The target is a SAM-dependent methyltransferase from Ceratobasidiaceae, possibly just one domain of it.

Target sequence: MLLKPGGRFVGEFSGHMNCLGVRLALHEVMKKHGLDSRSLDPWYFPRAEEYAKVLESEGFEVQHTSLYPRIVTLPGSLIEFLRAFVRGSALASMGDKEAEVAMQEISDICELVMKDKNGAWAIMYVRLRFVAIKPE

Starting nanobody, numbered sequentially along the chain: QVQLVESGGGLVQPRGSLRLSCAASGFTVSEANMSWYRQAPGKEREMVSTIQGGNGKTNYSDSVKGRFTISRDNAKNTVYLHMNSLKPEDTAVYYCNAFYDGRFPWGQGTQVTVSS

Co-folded model of the target and the binder:
């Protein structure tokens, strides 16, 4: 993205507490299986203040940063989400049978609060929104 | 309509290089978590590299670290995988994937074959 001097840089991406319940369950299940959960977690979800400092370090004048949490319904099951984003990353060192067990354990932990009575799964989807200006 | 289209695969000699492209439509790549995966015949799909929305934090699997680089071009709404020092073990179908707004679409895949 190319900005002219005085131009506005506006956007959003995943921020602090994104995928909260899933991420917490992922760490607990990885530890149960003897994995170093902190080193294997691939996600970076910054706080609004942290990202403001990143923008300032790149020469922007920060007008706004904030977190906007939303609940988002998944198009399928939590297991499908885990197979897409977790199996090949955080759980890559596991064999197929062990990984399926781990993903089911994560899903079981999350089910109480993330699956509704109609069987639909939802996740915490947190957007970090920002507005910054490129000075002259 | 959210869509991902991979291209750039092909036949390459060992120690050669390739650049894969993933063109996205229906969302902005800099606002999504973008990933490259690969699947070799008879094996599980595995993560190769990820670039996170925002500041572009990258992660790599140990098998490709130091040889592959993920990047993005926001003007073209495209994510790249720059593959160097290719080995026969890198032979696979490479898939682009995104997570954005509760959706996690996959591309159709592009074949990379490394052989002498």
């Amino acid at each position: 993205m190319l900005l002219k001097p005085g131009g506005r840089f506006v956007g959003e991406f995943s921020g602090h507490m994104n995928c909260l319940g899933v991420r917490l369950a992922l760490h607990e299940v990885m530890k149960k299986h003897g994995l170093d959960s902190r080193s294997l977690d691939p996600w970076y979800f910054p706080r609004a203040e942290e990202y403001a400092k990143v923008l300032e370090s790149e020469g922007f004048e920060v007008q706004h940063t904030s977190l906007y949490p939303r609940i988002v319904t998944l198009p399928g099951s939590l297991i499908e989400f885990l197979r897409a984003f977790v199996r090949g990353s955080a759980l890559a060192s596991m064999g197929d049978k062990e990984a399926e067990v781990a993903m089911q354990e994560i899903s079981d932990i999350c089910e109480l609060v993330m699956k509704d009575k109609n069987g639909a799964w939802a996740i915490m989807y947190v957007r970090l929104r920002f507005v910054a200006i490129k000075p002259e | 309509q959210v869509q991902l289209v991979e291209s750039g695969g092909g036949l390459v000699q060992p120690r050669g290089s390739l650049r894969l492209s993933c063109a996205a439509s229906g969302f902005t790549v800099s606002e999504a978590n973008m990933s490259w995966y690969r699947q070799a015949p008879g094996k599980e799909r595995e993560m190769v590299s990820t670039i996170q929305g925002g500041n572009g934090k990258t992660n790599y699997s140990d098998s490709v670290k130091g040889r592959f680089t993920i990047s993005r071009d926001n003007a073209k709404n495209t994510v790249y995988l720059h593959m160097n020092s290719l080995k026969p073990e890198d032979t696979a179908v490479y898939y682009c994937n995104a997570f954005y707004d509760g959706r996690f679409p996959w591309g159709q895949g592009t074949q990379v074959t490394v052989s002498s």

Every structure and binding effect here comes from computation, and none has been measured.

The first variant is G54W, in the binder's CDR2. The starting design has no reliable pose, so we can't say what this glycine touches. Binding to the target after G54W is predicted to be reduced. The variant can't be placed with confidence either, which leaves no contacts to explain the loss, and the start remains the running best.

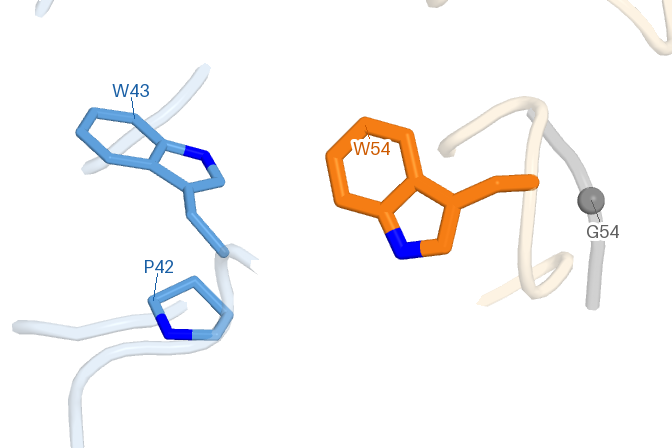
G54W near target P42 and W43, with the old binder laid onto the new pose and, as in all close-ups, the old side chain gray, the new one orange and target residues blue. Only one of the repeated predictions is pictured each time, with dashes for its possible hydrogen bonds; the description keeps to bonds found in a majority of the models.

D101L replaces an acidic CDR3 residue, whose partners are also unknown, with a hydrophobic one. As far as predicted binding goes, D101L is detrimental. The pose is still uncertain, so the cause is unclear, and D101 stays.

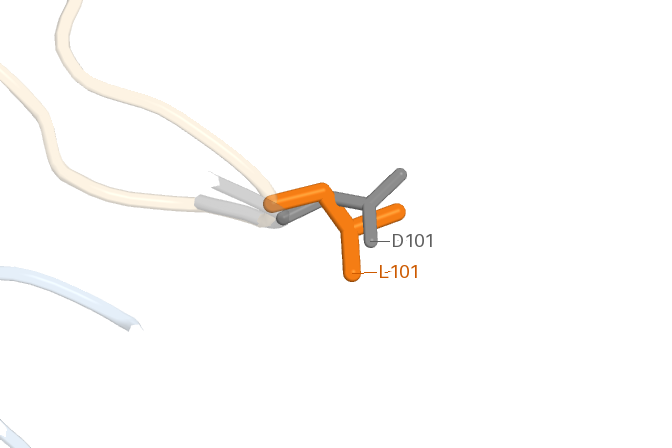
D101L, with the old binder laid onto the new pose and no target residue near enough to draw.

F104Y adds a hydroxyl to a CDR3 ring that has no established contacts yet. It yields a binder predicted to grip the target more firmly than the running best. A confident pose now emerges, with Y104 against the target's loop residue P75 and helix residues F81 and F85. Tyrosine keeps a ring suited to this hydrophobic patch, and its polar tip may favor one orientation. F104Y is carried forward.

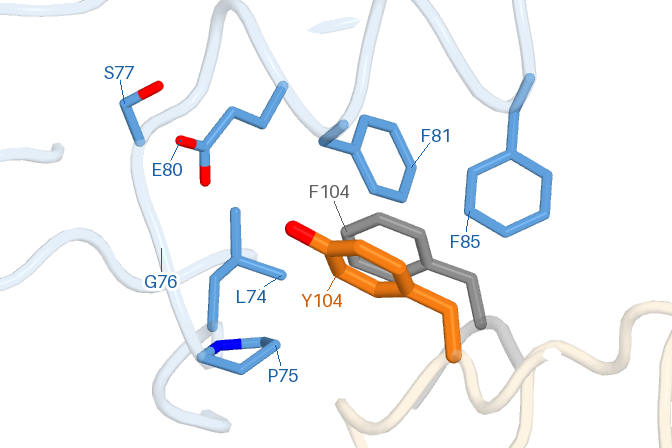
F104Y with target P75, F81, F85 and their neighbors.

G54R puts a long, positively charged side chain on a binder glycine that, in this pose, just brushes target F13. One would expect the G54R variant to bind much more weakly than the running best. The model loses its confident pose, perhaps because the loop has no room for arginine or needs glycine's flexibility.

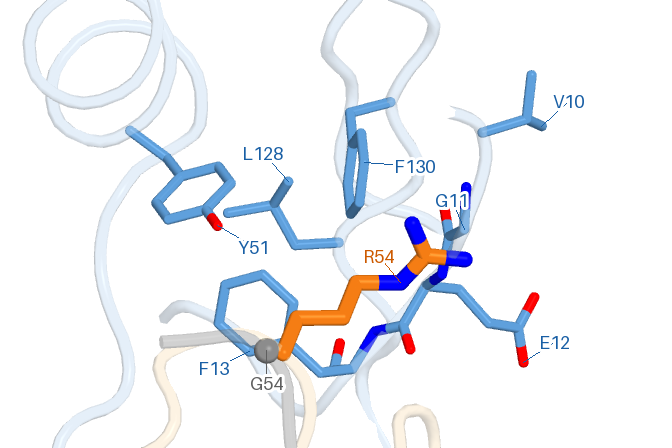
G54R laid onto the earlier design's pose, near target E12, F13 and Y51.

N97D turns a CDR3 amide resting on target F85 into an acid of nearly the same shape. Once it is made, the binder is predicted to grip the target far more loosely than the running best does. No dependable pose remains. With shape so little changed, the likely culprit is a negative charge stripped of water beside a hydrophobic ring.

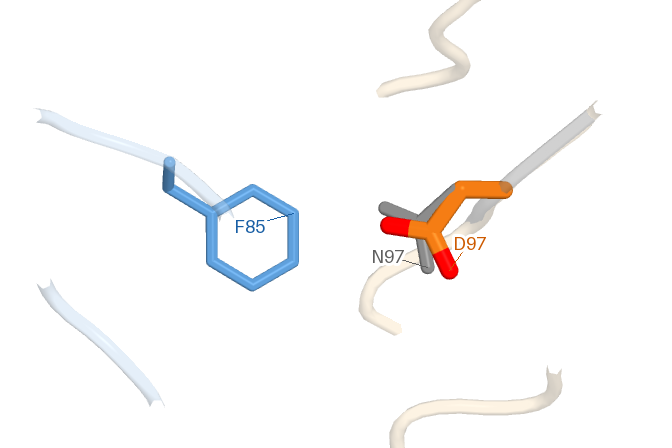
N97D laid onto the earlier design's pose, beside target F85.

E31W changes CDR1. The binder's E31 lies against target E12 and hydrogen bonds to its backbone, although the two negative charges sit close together. Its own backbone bonds to target R127. Predicted binding after E31W is reduced. W31 rests on G11 and E12 and keeps the R127 bond, while binder Y100 gains a hydrogen bond to E12. Relieving the charge repulsion apparently doesn't make up for the lost bond to E12's backbone, or for the added bulk. E31 stays.

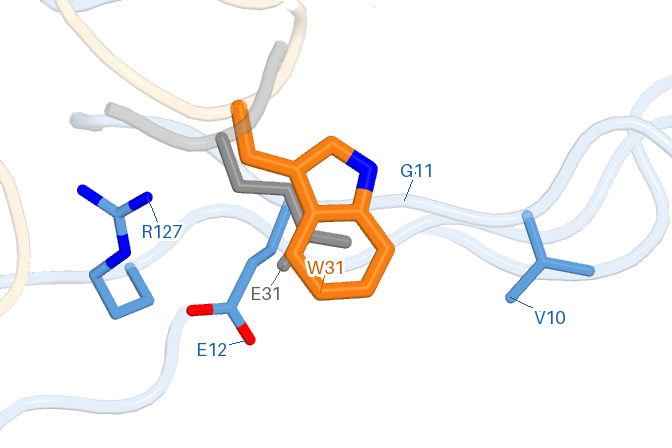
E31W with target V10, G11, E12 and R127.

F99V shrinks a CDR3 residue nestled among the target's helical F81 and F85 and its strand residues I123 and Y125. For modelled binding, F99V is severely detrimental. The binder no longer docks convincingly. Valine is hydrophobic too, but probably too short to bridge helix and strand as the ring does.

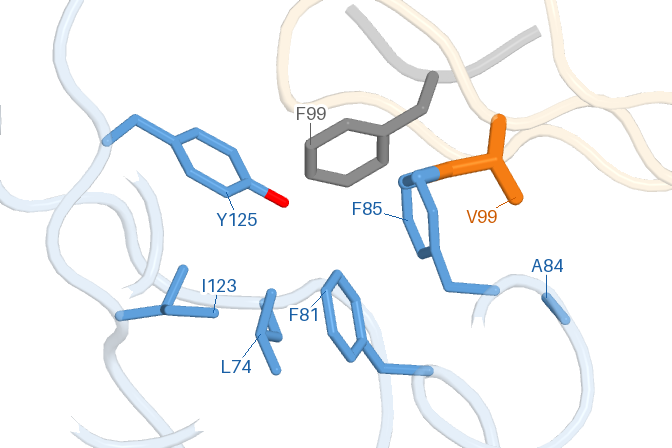
F99V among target L74, F81, F85, I123 and Y125.

Q52L alters a CDR2 glutamine that leans on target Y44 and hydrogen bonds to its backbone. It yields a binder expected to grip the target much less firmly than the running best, and the pose becomes unreliable. Leucine could still lie against a ring but cannot make that hydrogen bond, which suggests that this target loop needs a polar partner.

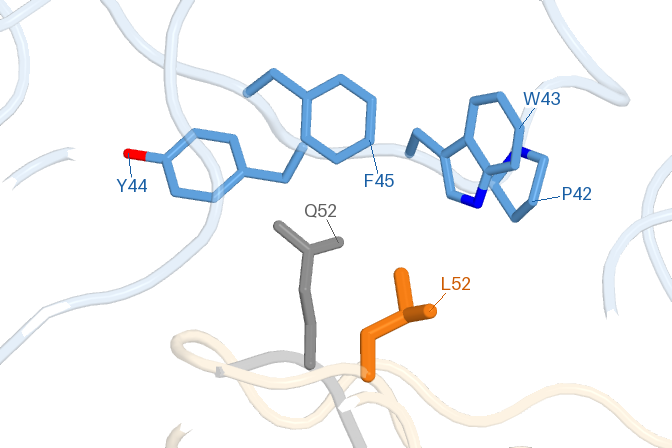
Q52L beside target P42, W43, Y44 and F45.

G54W returns, this time in the binder carrying Y104, where G54 grazes target F13. One would expect this variant to bind far more weakly than the running best. It has no trustworthy pose. Tryptophan and arginine differ greatly in chemistry, so their shared result points toward crowding or a backbone that needs glycine.

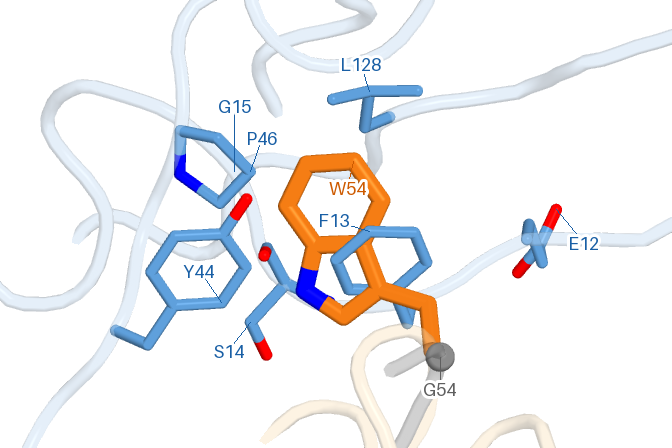
G54W laid onto the earlier design's pose, near target F13, S14, Y44 and P46.

N97L swaps the binder asparagine on target F85 for a nonpolar residue of similar size. With this mutation, the binder is predicted to hold the target much more tightly than the running best does. L97 sits on the same F85, so the gain seems to come from a better chemical match: leucine can cover the ring without burying polar atoms. That also fits the result with aspartate. N97L joins F104Y in the running best.

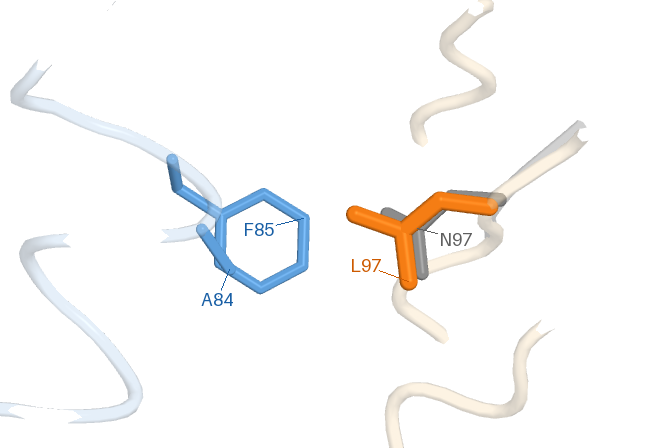
N97L beside target A84 and F85.

Y104D replaces the binder ring lying on target P75, F81 and F85 with a short acid. Computed binding after Y104D is sharply reduced, and the pose is no longer credible. Aspartate removes most of the packing surface and brings charge to a hydrophobic patch, and both probably hurt.

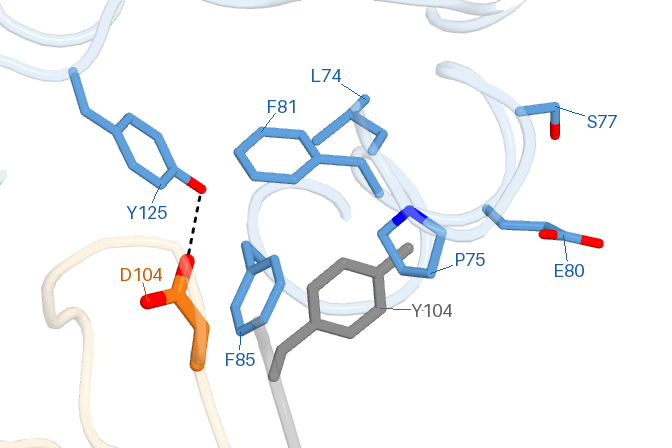
Y104D with target P75, E80, F81 and F85 among the surrounding residues.

G54S makes a much smaller addition to the binder glycine that skims target F13. In terms of predicted binding, G54S is strongly detrimental. Again the binder can't be placed with confidence. If even serine is too much, the space may be very tight, or the loop may adopt backbone angles that only glycine takes comfortably.

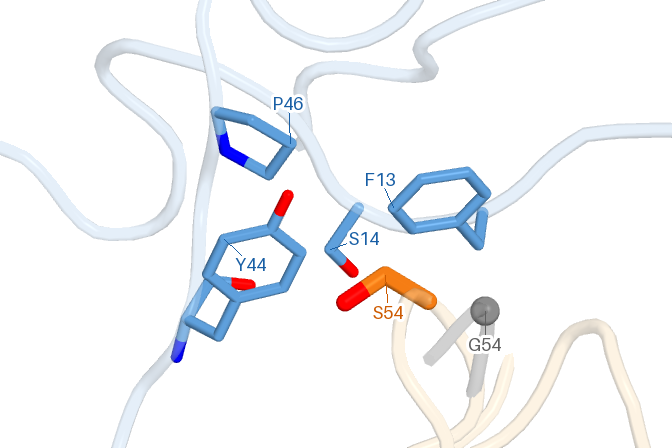
G54S laid onto the earlier design's pose, near target F13, S14, Y44 and P46.

L97R puts a positive charge in place of the binder leucine covering target F85. The resulting binder is modelled to grip less firmly than the running best. R97 leaves F85 and only glances off A84, while binder Y37 loses its packing on A84 and binder F99 loses I123. Arginine seems to suit this nonpolar spot poorly and to disturb its neighbors, so L97 stays.

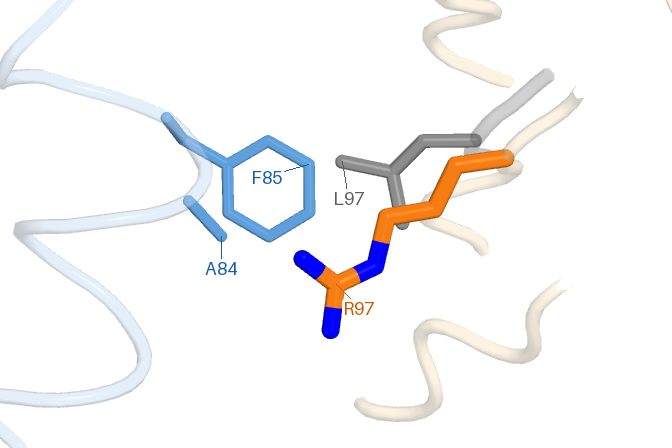
L97R beside target A84 and F85.

Y104I offers a branched, nonaromatic hydrophobe in place of the tyrosine on target P75, F81 and F85. One would expect the Y104I variant to bind much more weakly than the running best. I104 keeps P75 and F85 but misses F81, and a new contact between binder F99 and target L74 doesn't compensate. Hydrophobicity alone appears insufficient without the reach of a flat ring.

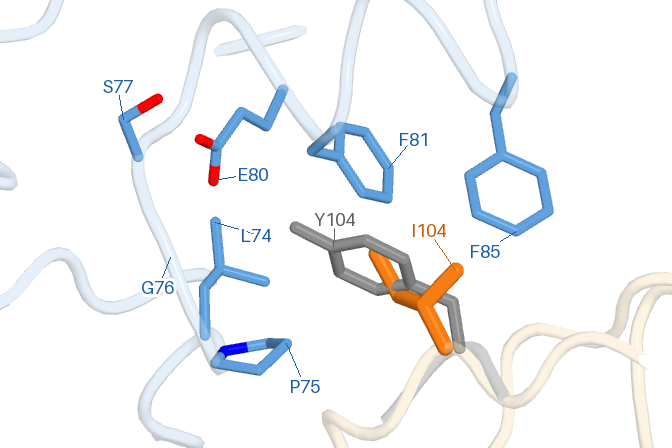
Y104I with target L74, P75, F81 and F85 among the nearby residues.

Y104N tries a small, neutral, polar residue against the same target trio of P75, F81 and F85. Once it is made, the binder should, by prediction, grip far more loosely than the running best does. N104 retains only F85. Binder F99 picks up target C19 but loses I123, and binder K57 loses its hydrogen bond to the backbone of target P42. Polarity without the ring seems to leave the patch uncovered and shift the wider interface. Y104 stays.

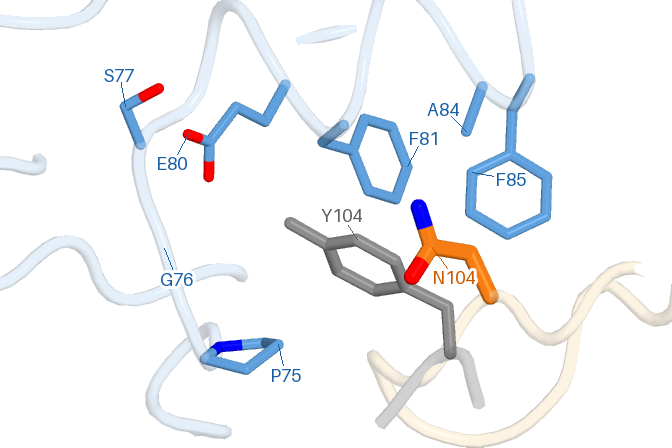
Y104N near target P75, F81, A84 and F85.

G54Y places a tyrosine where the binder's glycine lightly meets target F13. Binding after G54Y is predicted to be greatly reduced, with no reliable pose to inspect. Aromatic target residues lie nearby, but this position seems unable to use them. Tyrosine, tryptophan, arginine and serine all fare worse than having no side chain.

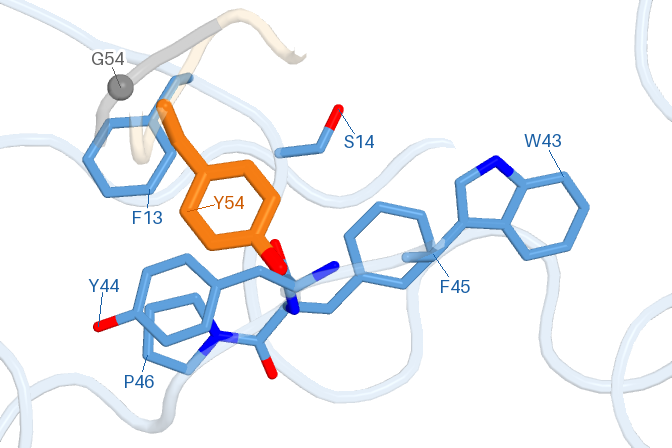
G54Y laid onto the earlier design's pose, near target F13, W43, Y44 and F45.

G53S changes the neighboring CDR2 glycine, which also makes only faint contact with target F13. As far as predicted binding goes, G53S is highly beneficial. S53 now packs against F13, and the interface adjusts around it. Binder Q52 gains a hydrogen bond to the backbone of target P42 as binder K57 gives one up. In CDR3, F99 reaches target L74 and Y104 bonds to the backbone of target F81, though binder Y37 stops packing on A84. Serine probably fills a small gap and steadies the loop, helping the whole binder settle. G53S is carried forward.

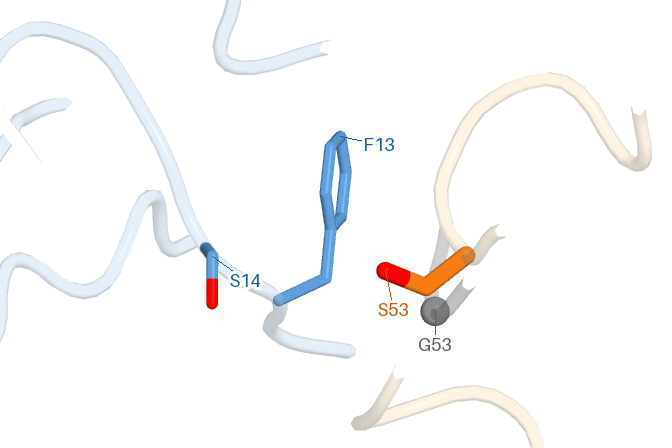
G53S beside target F13 and S14.

Y100S trims a CDR3 tyrosine that has only slight contact with target E12, Y125 and R127. It yields a binder predicted to grip the target much less firmly than the running best. S100 just grazes Y125. Binder E31 gains a bond to the backbone of target E12, but Y104 loses its packing on F81 and A84 and its bond to F81's backbone. The tyrosine's own light contacts hardly explain such a drop, so it may instead brace CDR3 and hold Y104 in place. Y100 stays.

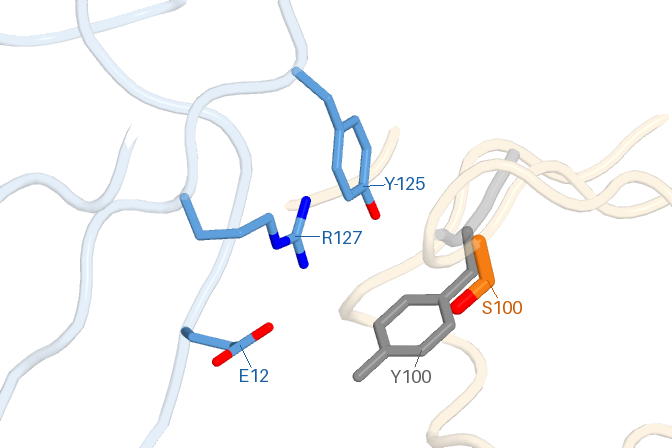
Y100S with target E12, Y125 and R127.

The best design overall combines F104Y, N97L and G53S. It has a confidently modelled interface and is predicted to bind far better than the start.

Final sequence: QVQLVESGGGLVQPRGSLRLSCAASGFTVSEANMSWYRQAPGKEREMVSTIQSGNGKTNYSDSVKGRFTISRDNAKNTVYLHMNSLKPEDTAVYYCLAFYDGRYPWGQGTQVTVSS

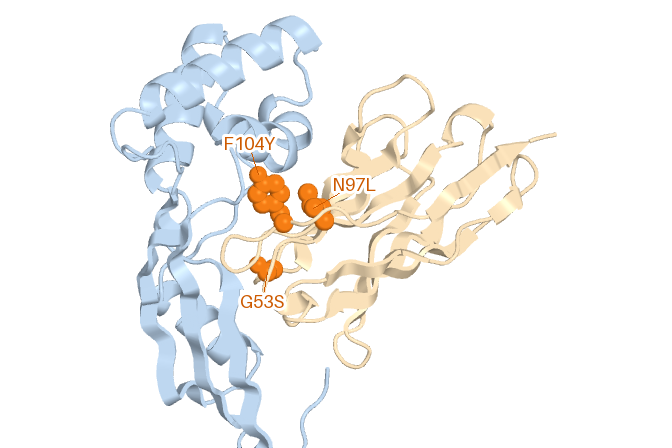
The whole final complex, with the target pale blue, the binder pale orange and the side chains that differ from the start as orange spheres.

The predictions favor a binder whose CDR3 covers the target's hydrophobic patch around F81 and F85. That takes a nonpolar residue such as leucine at 97, phenylalanine at 99 to span from the helix to L74, I123 and Y125, and tyrosine at 104 to reach P75, F81, A84 and F85. Tyrosine at 100 is favored too, apparently as support. Charge at 97 and smaller, nonaromatic residues at 99 or 104 are best avoided.

In CDR2, the predictions favor glutamine at 52, bonding to the backbone of target P42 and Y44, serine at 53 against target F13, and glycine at 54, where every replacement tried weakens predicted binding.

Along the target's strands, they favor keeping the binder's acids over the hydrophobic replacements tried. D101 forms a salt bridge with target R70 and a backbone bond to Y125 in the final model, though it was tested only before there was a reliable pose. E31 is preferred to tryptophan despite its like charge with target E12. Binder Y37, M47 and N55 also contact target A84, G88 and Y44, respectively, but were never varied, so their preferences remain open.